# Designing a minibinder against a glyoxalase-family protein

The target was a glyoxalase/bleomycin resistance protein/dioxygenase from Acidobacteriaceae.

Target sequence: MQLPFVHVELNTKDLEKTKAFYGELCGWEFNDATTEMGPYTTFLQGTLPSGGITTILDAPSPWLPYIGVEDIQAATDKAASLGANVFLRGHEVANVGWLSLLFDPNGTMVGLFQPVKM

Starting minibinder: SNGFVRPVSVLKKKVKGKEYSAYAIREIDGNGKAKLYVAVKEPGKEVKPGDLVPVKKKDIPEKAKELLEKAVKKAEQ

Predicted complex (target, then binder):
């Protein structure tokens, strides 16, 4: 069974330049939100996967993809058995779901995500 | 809006050839409420629920340094 990418996240030092670049390159449309912790900008690629862009720190970061899974604990265990270094396991986000953050066997960060069921 | 979590590396230090890293972690829940944590990634260890330390954005550098130094000092013992 193939598991899909369901979401991507980016941290950037310059939100407006980032929006301009991807807006022109990819035709992405952005939804800007203001949070207690600063701006959070989302985008939809017509359908899933969705994406978010933050400016938590004044430094760029790699894109962080999230892979959709049916069982966060089982998927995280399997990732660990395949050589992943688990950072955060099955963290619950209210009304969103559960996620894990891990480093694959080559040190690349990736997320796993189990959404809440309808 | 759909919330998610984004870790961003703040500080790193090597201890006996192994990397310890402090991350700022932004979480947005299903109601759009934002939370911000600092956590330290130690070699070969998972972050436990109590190790996610709530923080305000302005306090990230100081809290990251504090928690990283604590983990490094423990690792040197």
């Amino acid at each position: 069974m193939q598991l899909p990418f369901v979401h991507v996240e980016l941290n950037t030092k310059d939100l407006e330049k980032t929006k301009a670049f991807y807006g022109e390159l990819c035709g992405w449309e952005f939804n800007d939100a203001t949070t207690e912790m600063g701006p959070y900008t989302t985008f939809l690629q017509g359908t899933l996967p969705s994406g978010g862009i933050t400016t938590i720190l004044d430094a760029p970061s790699p894109w962080l993809p999230y892979i959709g899974v049916e069982d966060i604990q089982a998927a995280t265990d399997k990732a660990a058995s395949l050589g992943a270094n688990v950072f955060l396991r099955g963290h619950e986000v209210a009304n969103v779901g559960w996620l894990s953050l891990l480093f694959d066997p080559n040190g690349t960060m990736v997320g796993l995500f189990q959404p809440v069921k309808m | 809006s759909n919330g998610f979590v984004r870790p961003v590396s703040v500080l790193k230090k090597k201890v006996k050839g192994k990397e310890y890293s402090a991350y700022a972690i932004r979480e947005i829940d299903g109601n759009g409420k934002a939370k911000l944590y600092v956590a330290v990634k130690e070699p070969g260890k998972e972050v436990k629920p109590g190790d996610l330390v709530p923080v305000k954005k302005k306090d990230i550098p100081e809290k990251a340094k504090e928690l990283l130094e604590k983990a490094v000092k423990k690792a040197e013992q």

Every structure and every effect on binding described here was computed, not measured.

## The binder's second strand and adjoining loop

The first mutation was p.Glu27Gln, in the binder's second strand, where the glutamate hydrogen-bonded to target His91 and rested against Val93. The call: predicted binding far worse than for the parent sequence, meaning the best design so far, which changed only when a variant beat it. No reliable bound structure emerged. Glutamine has nearly glutamate's shape, so the negative charge may have mattered.

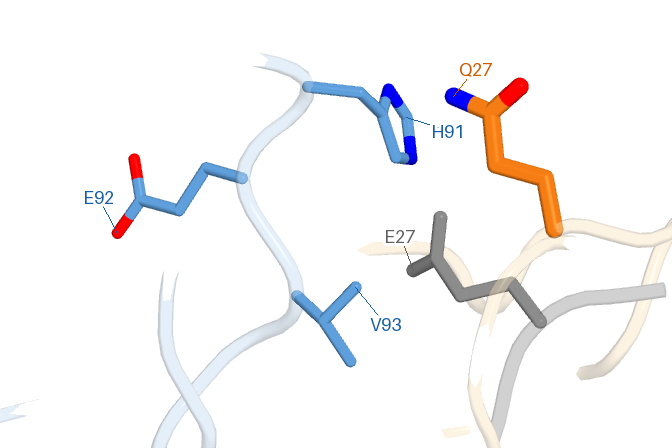
Binder p.Glu27Gln near target His91, Glu92 and Val93, with the old side chain gray, the new one orange and target residues blue. Here and below, any dashes link polar atoms that lie close in one sampled model; the description keeps to bonds found in a majority of the models.

With p.Glu27Lys, the same His91 partner became positively charged. All told, this variant was predicted to bind more weakly. Lysine still hydrogen-bonded to target His91 but left Val93. Binder Pro7 gained target Phe87, while binder Phe4, Ile28 and Asp29 lost target Glu9, Tyr40 and Ala94, respectively. A hydrogen bond alone apparently could not replace the acid.

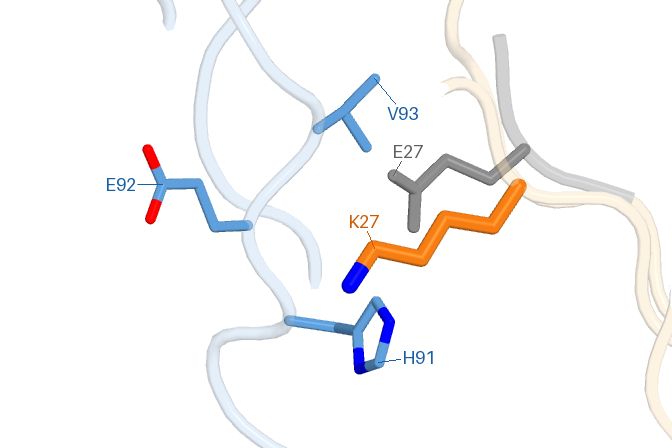
Binder p.Glu27Lys beside target His91, Glu92 and Val93.

In the adjoining loop, p.Gly30His replaced a glycine that made a backbone-to-backbone hydrogen bond with target Ala94. The predicted effect on binding was strongly negative, and the binder could not be placed with confidence. Glycine allows backbone angles that other residues resist, and this loop may have needed them.

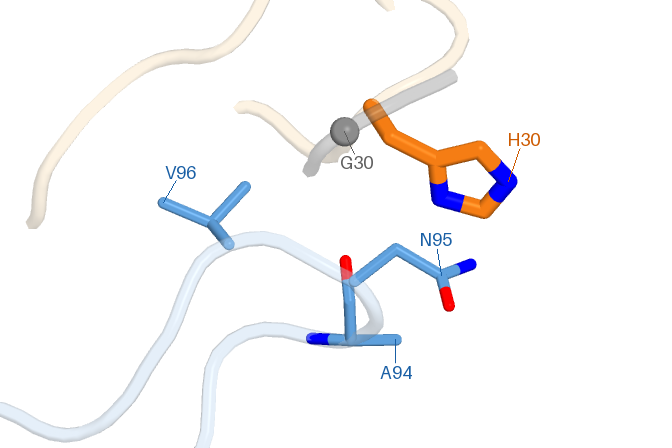
Binder p.Gly30His near target Ala94, Asn95 and Val96.

## Along the target strands from Asn85 to Val96

The p.Lys41Phe mutation fell in the binder's third strand, where lysine lay against target Phe87 and Phe103 and hydrogen-bonded to the Val86 backbone. The call: better predicted binding, making this the parent sequence. Phenylalanine gave up the hydrogen bond, kept both aromatic neighbors and added target Asn85. A ring probably suited this greasy patch better than a charged chain, even though binder Phe4 lost target Glu9 and binder Leu52 lost target Leu88.

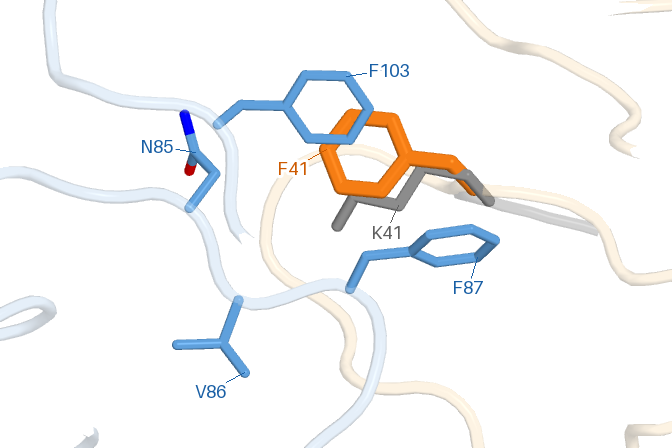
Binder p.Lys41Phe among target Asn85, Val86, Phe87 and Phe103.

Next, p.Glu27Arg put arginine in place of the glutamate touching target His91 and Val93. Overall, the variant was expected to bind far more weakly, and it yielded no trustworthy pose. All three replacements removed the negative charge, suggesting that His91 favored an acidic partner. The contacts did not explain why lysine suffered least.

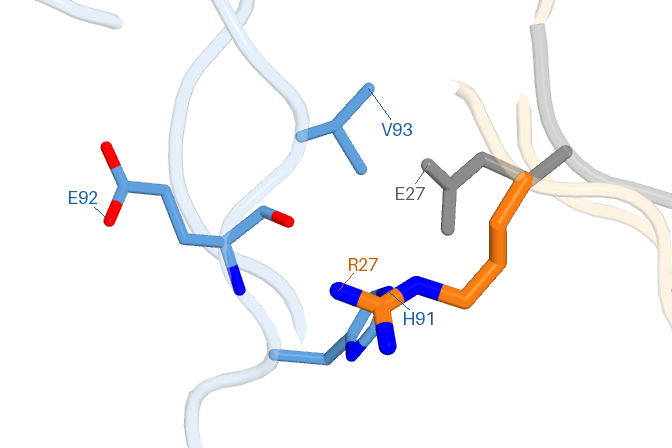
Binder p.Glu27Arg, laid onto the earlier design's pose, with target His91, Glu92 and Val93.

The p.Asp29Gly mutation removed a second-strand side chain that leaned on target Ala94. Its modelled effect on binding was negative. Glycine only grazed target Val93, Ala94 and Val96. Binder Phe4 regained target Glu9, but binder Arg26 lost its salt bridge to that residue. Aspartate often stabilizes turns, so it may have helped shape the loop just after it.

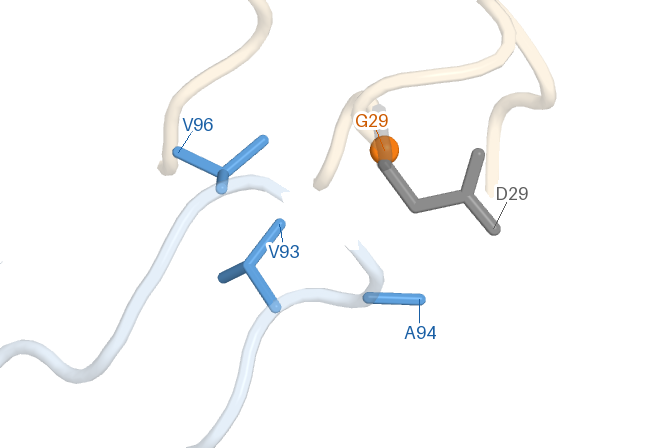
Binder p.Asp29Gly near target Val93, Ala94 and Val96.

## The first strand and the loop facing target Arg89

In the binder's first strand, p.Arg6Leu replaced an arginine that packed against target Glu9 and Leu64 and hydrogen-bonded to Ser61 and the Pro62 backbone. The call: stronger predicted binding, so Leu6 joined Phe41 in the parent sequence. Leucine dropped the hydrogen bonds but nestled among target Glu9, Leu10, Asn11 and Leu64. Binder Phe4 recovered target Glu9, and target Ile56 traded binder Val8 for Leu36. Compact nonpolar packing seemed to outweigh arginine's polar contacts.

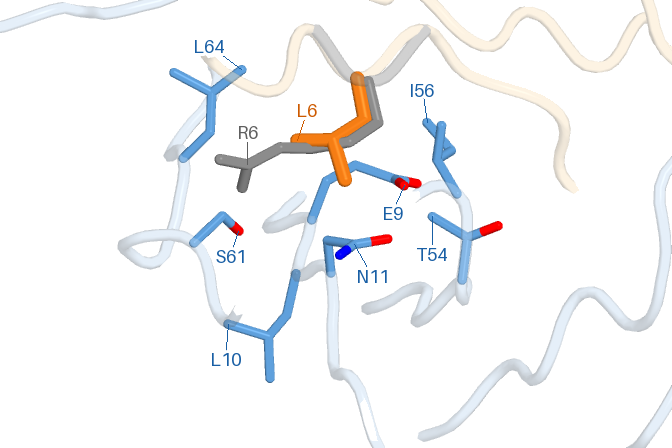
Binder p.Arg6Leu with target Glu9, Leu10, Asn11, Thr54, Ile56, Ser61 and Leu64.

The p.Glu46Lys mutation reversed the charge of a binder loop residue that touched target Val86 and formed a salt bridge with Arg89. On balance, the variant was predicted to bind less tightly. Lysine placed a positive charge near Arg89, most likely turning attraction into repulsion.

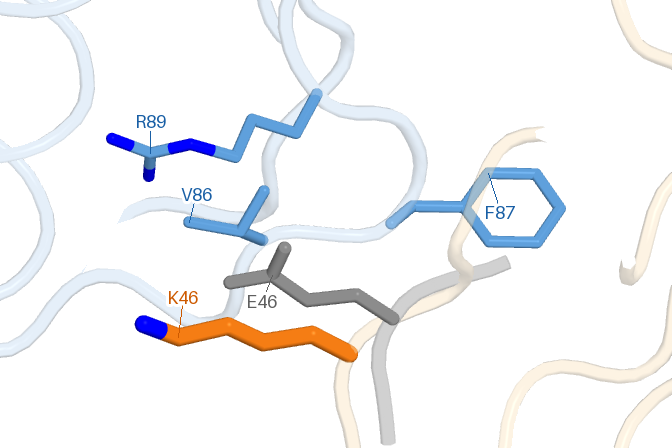
Binder p.Glu46Lys beside target Val86, Phe87 and Arg89.

## Around target Ile56 and Leu57

With p.Ala24Phe, a large ring replaced a second-strand alanine that only brushed target Ile56. The computed effect on binding was negative. Phenylalanine did pack against target Ile56 and Leu57, so the contacts alone did not explain the decline. Perhaps the ring crowded a space suited to something small.

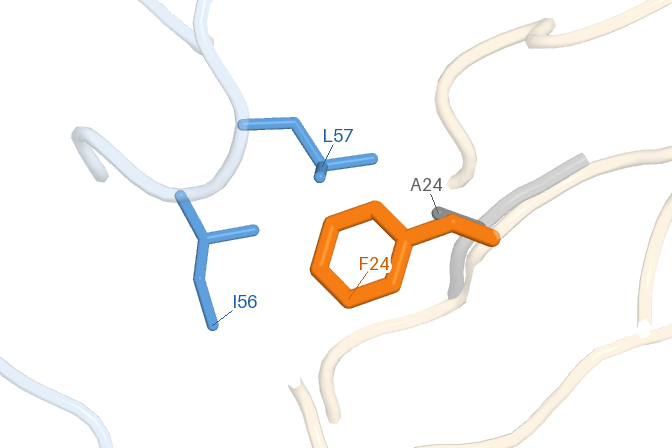
Binder p.Ala24Phe against target Ile56 and Leu57.

The p.Ala24Glu mutation swapped the same lightly touching alanine for an acid. The call: much worse predicted binding. Glutamate hardly reached target Ile56. Binder Val8, Ile28 and Leu52 gained target Ile56, Thr35 and His91, respectively, but binder Leu6 lost target Leu10, binder Leu36 lost Ile56, and the salt bridge from binder Arg26 to target Glu9 broke. Extra size was plausibly unwelcome here, and charge beside a nonpolar surface more so.

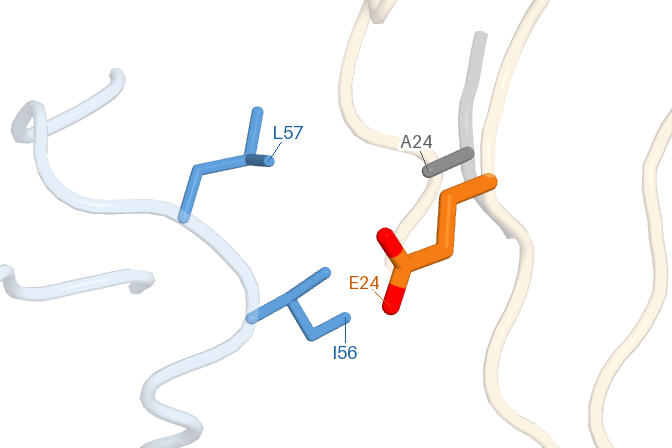
Binder p.Ala24Glu near target Ile56 and Leu57.

In the first strand, p.Val10Ala trimmed a valine that by then made only glancing contact with target Leu57. All told, the variant was modelled as a weaker binder. Alanine also skimmed Leu57, while binder Val8 gained target Ile56 and binder Ala24 gained Leu57. No lost contact accounted for the result, though valine's greater preference for strands may have supported the binder's fold.

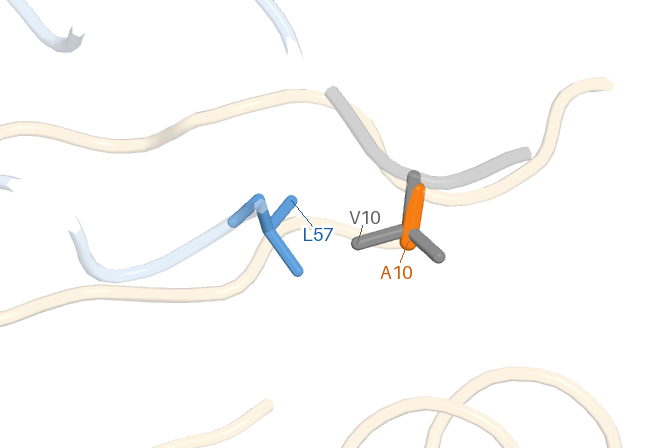
Binder p.Val10Ala beside target Leu57.

The p.Pro7Lys mutation changed a first-strand proline seated against target Leu64, Leu101 and Met109. Its predicted effect on binding was unfavorable. Lysine contacted target Leu10, Asn11 and Ile56 instead, and binder Arg26 lost its salt bridge to target Glu9. A long, charged side chain was probably a poor match for the nonpolar site that proline had occupied.

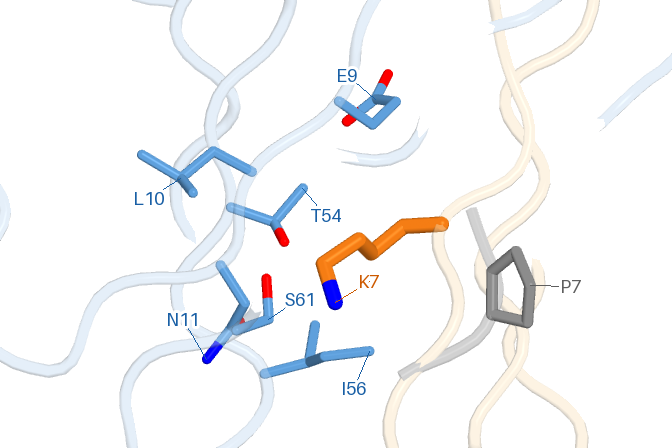
Binder p.Pro7Lys, with the old binder laid onto the new pose, among target Glu9, Leu10, Asn11, Thr54, Ile56 and Ser61.

## Near target Ala94 and Tyr40

With p.Asp29Leu, the aspartate resting on target Ala94 gave way to a nonpolar residue of similar size. The call: far weaker predicted binding. Leucine found no lasting contact with the target. Binder Gly30 lost its backbone hydrogen bond to Ala94, and binder Glu46 lost its packing against target Arg89. This again fitted the idea that aspartate helped position the loop.

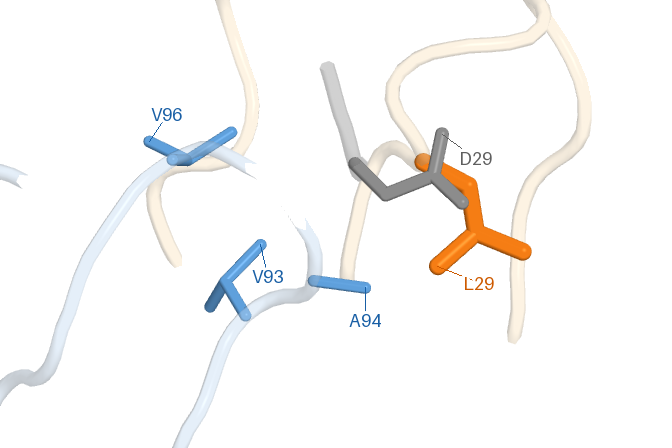
Binder p.Asp29Leu near target Val93, Ala94 and Val96.

Next door, p.Ile28Ala shortened a second-strand side chain that packed against target Tyr40. Overall, this variant was expected to bind much more weakly. Alanine no longer reached Tyr40 and only grazed target Val93 and Val96, although binder Ile60 picked up target Leu57. Isoleucine's nonpolar bulk probably anchored this end of the strand.

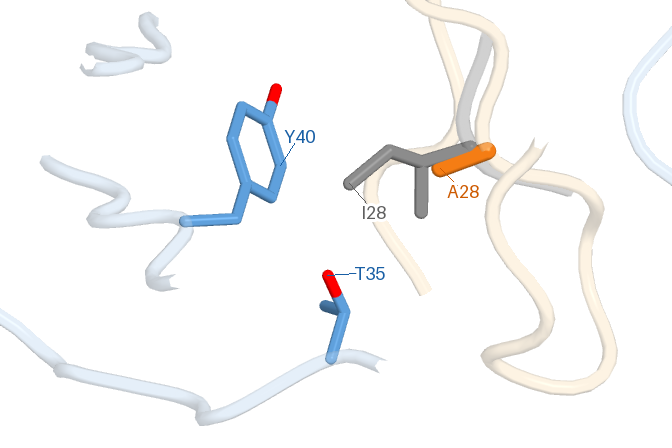
Binder p.Ile28Ala with target Thr35 and Tyr40.

Near the binder's N-terminus, p.Asn2Phe replaced a loop asparagine that touched target Gln45. The predicted effect on binding was about neutral, and the parent sequence kept Asn2. The ring made only faint contact with target Tyr40, Gln45 and Val96, presumably burying too little surface to help.

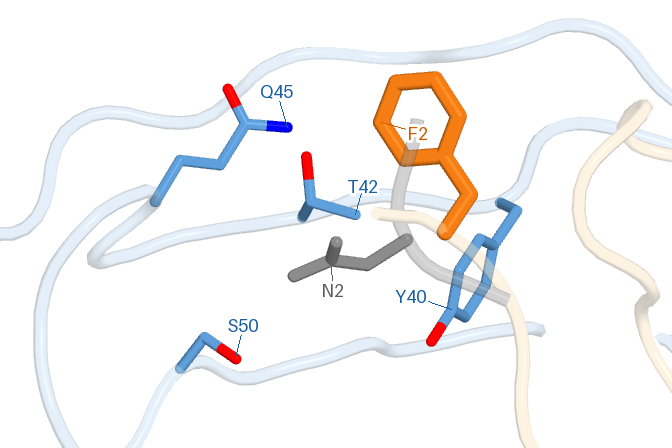
Binder p.Asn2Phe near target Tyr40, Thr42, Gln45 and Ser50.

## On and around the binder's sheet

The p.Pro7Ala mutation revisited the proline lying on target Leu64, Leu101 and Met109. The call: improved predicted binding, and Ala7 entered the parent sequence. Alanine retained only Met109, so added packing was not the explanation. Proline fits poorly in strands, and a small nonpolar residue may have relaxed the backbone without bringing lysine's length and charge.

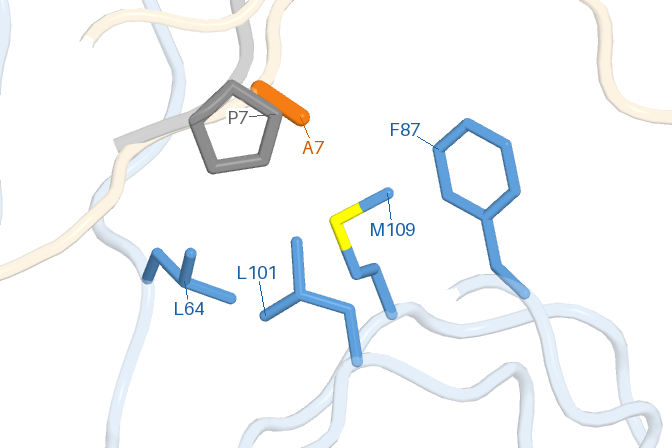
Binder p.Pro7Ala with target Leu64, Phe87, Leu101 and Met109.

In the second strand, p.Ser21Ala changed a serine with no persistent target contact. All told, the variant was predicted to bind about as well as the parent sequence, and it was not kept. Alanine stayed clear of the target too, which likely explained the indifference.

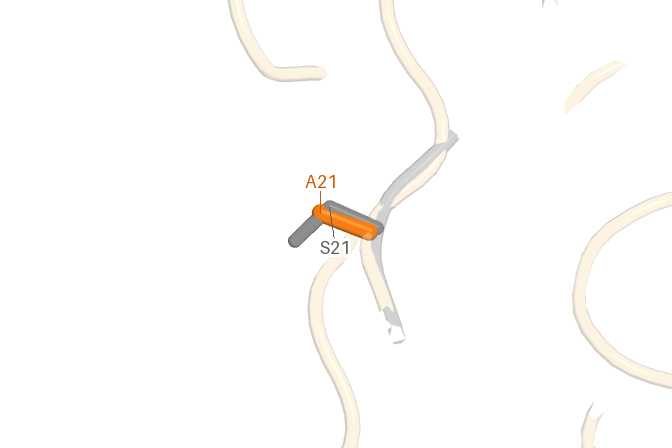
Binder p.Ser21Ala, with no target residue close enough to be drawn.

The p.Asp29Met mutation put a long, flexible side chain where aspartate met target Ala94. Its computed effect on binding was negative. Methionine held no stable contact with the target. Since glycine, leucine and methionine all fell short, aspartate's short polar side chain seemed to offer something that neither flexibility nor nonpolar bulk could supply.

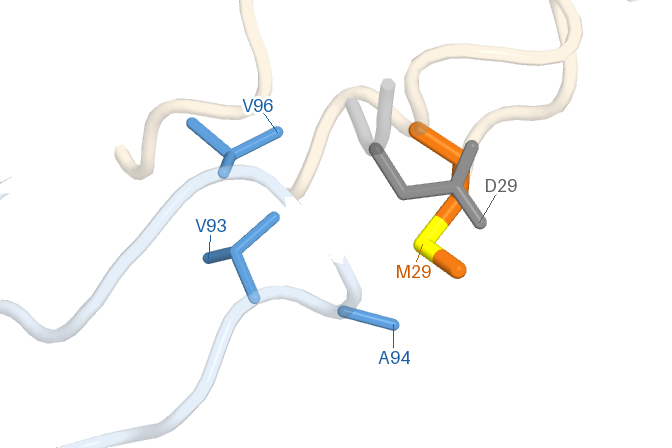
Binder p.Asp29Met near target Val93, Ala94 and Val96.

## What this target wants from a binder

The best design carried p.Arg6Leu/p.Pro7Ala/p.Lys41Phe. It had a confidently modelled interface and was predicted to bind far better than the starting minibinder.

Final sequence: SNGFVLAVSVLKKKVKGKEYSAYAIREIDGNGKAKLYVAVFEPGKEVKPGDLVPVKKKDIPEKAKELLEKAVKKAEQ

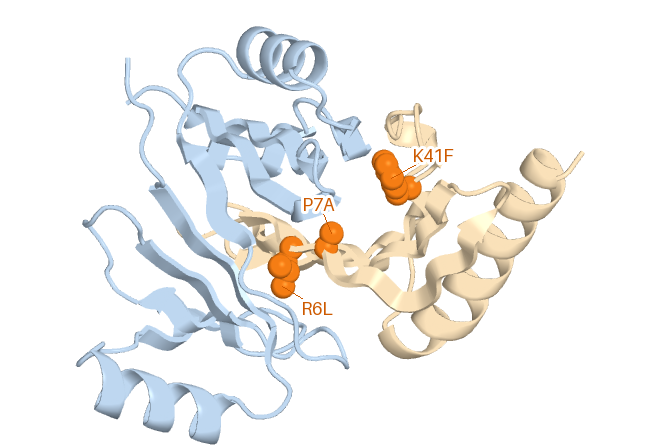
The final complex, with the target pale blue, the binder pale orange and side chains that differ from the start as orange spheres.

The predictions favored nonpolar side chains at the positions that improved: leucine at binder position 6 against target Leu10 and Leu64, a small alanine at 7 against Met109, and an aromatic ring at 41 against Phe87 and Phe103. They also favored keeping the bulk of binder Ile28 on target Tyr40, valine at binder position 10 and alanine at 24.

Among polar features, the predictions favored binder Glu27 facing target His91, binder Glu46 paired with target Arg89, and binder Asp29 and Gly30 holding the backbone against target Ala94. The salt bridge from binder Arg26 to target Glu9 was never tested directly, but it vanished in several variants predicted to be weaker. Also untested were binder Phe4 on target His7, Tyr66 and Phe113, binder Tyr23 in the Phe87 patch, and backbone hydrogen bonds from binder Val5 and Val47 to target Tyr66 and Phe87, all of which remained in the final model.

The predictions argued against removing the acids at binder positions 27, 29 and 46, enlarging 24 or 30, shrinking 10 or 28, and placing a long, charged residue at 7. The single changes tried at peripheral positions 2 and 21 made little predicted difference.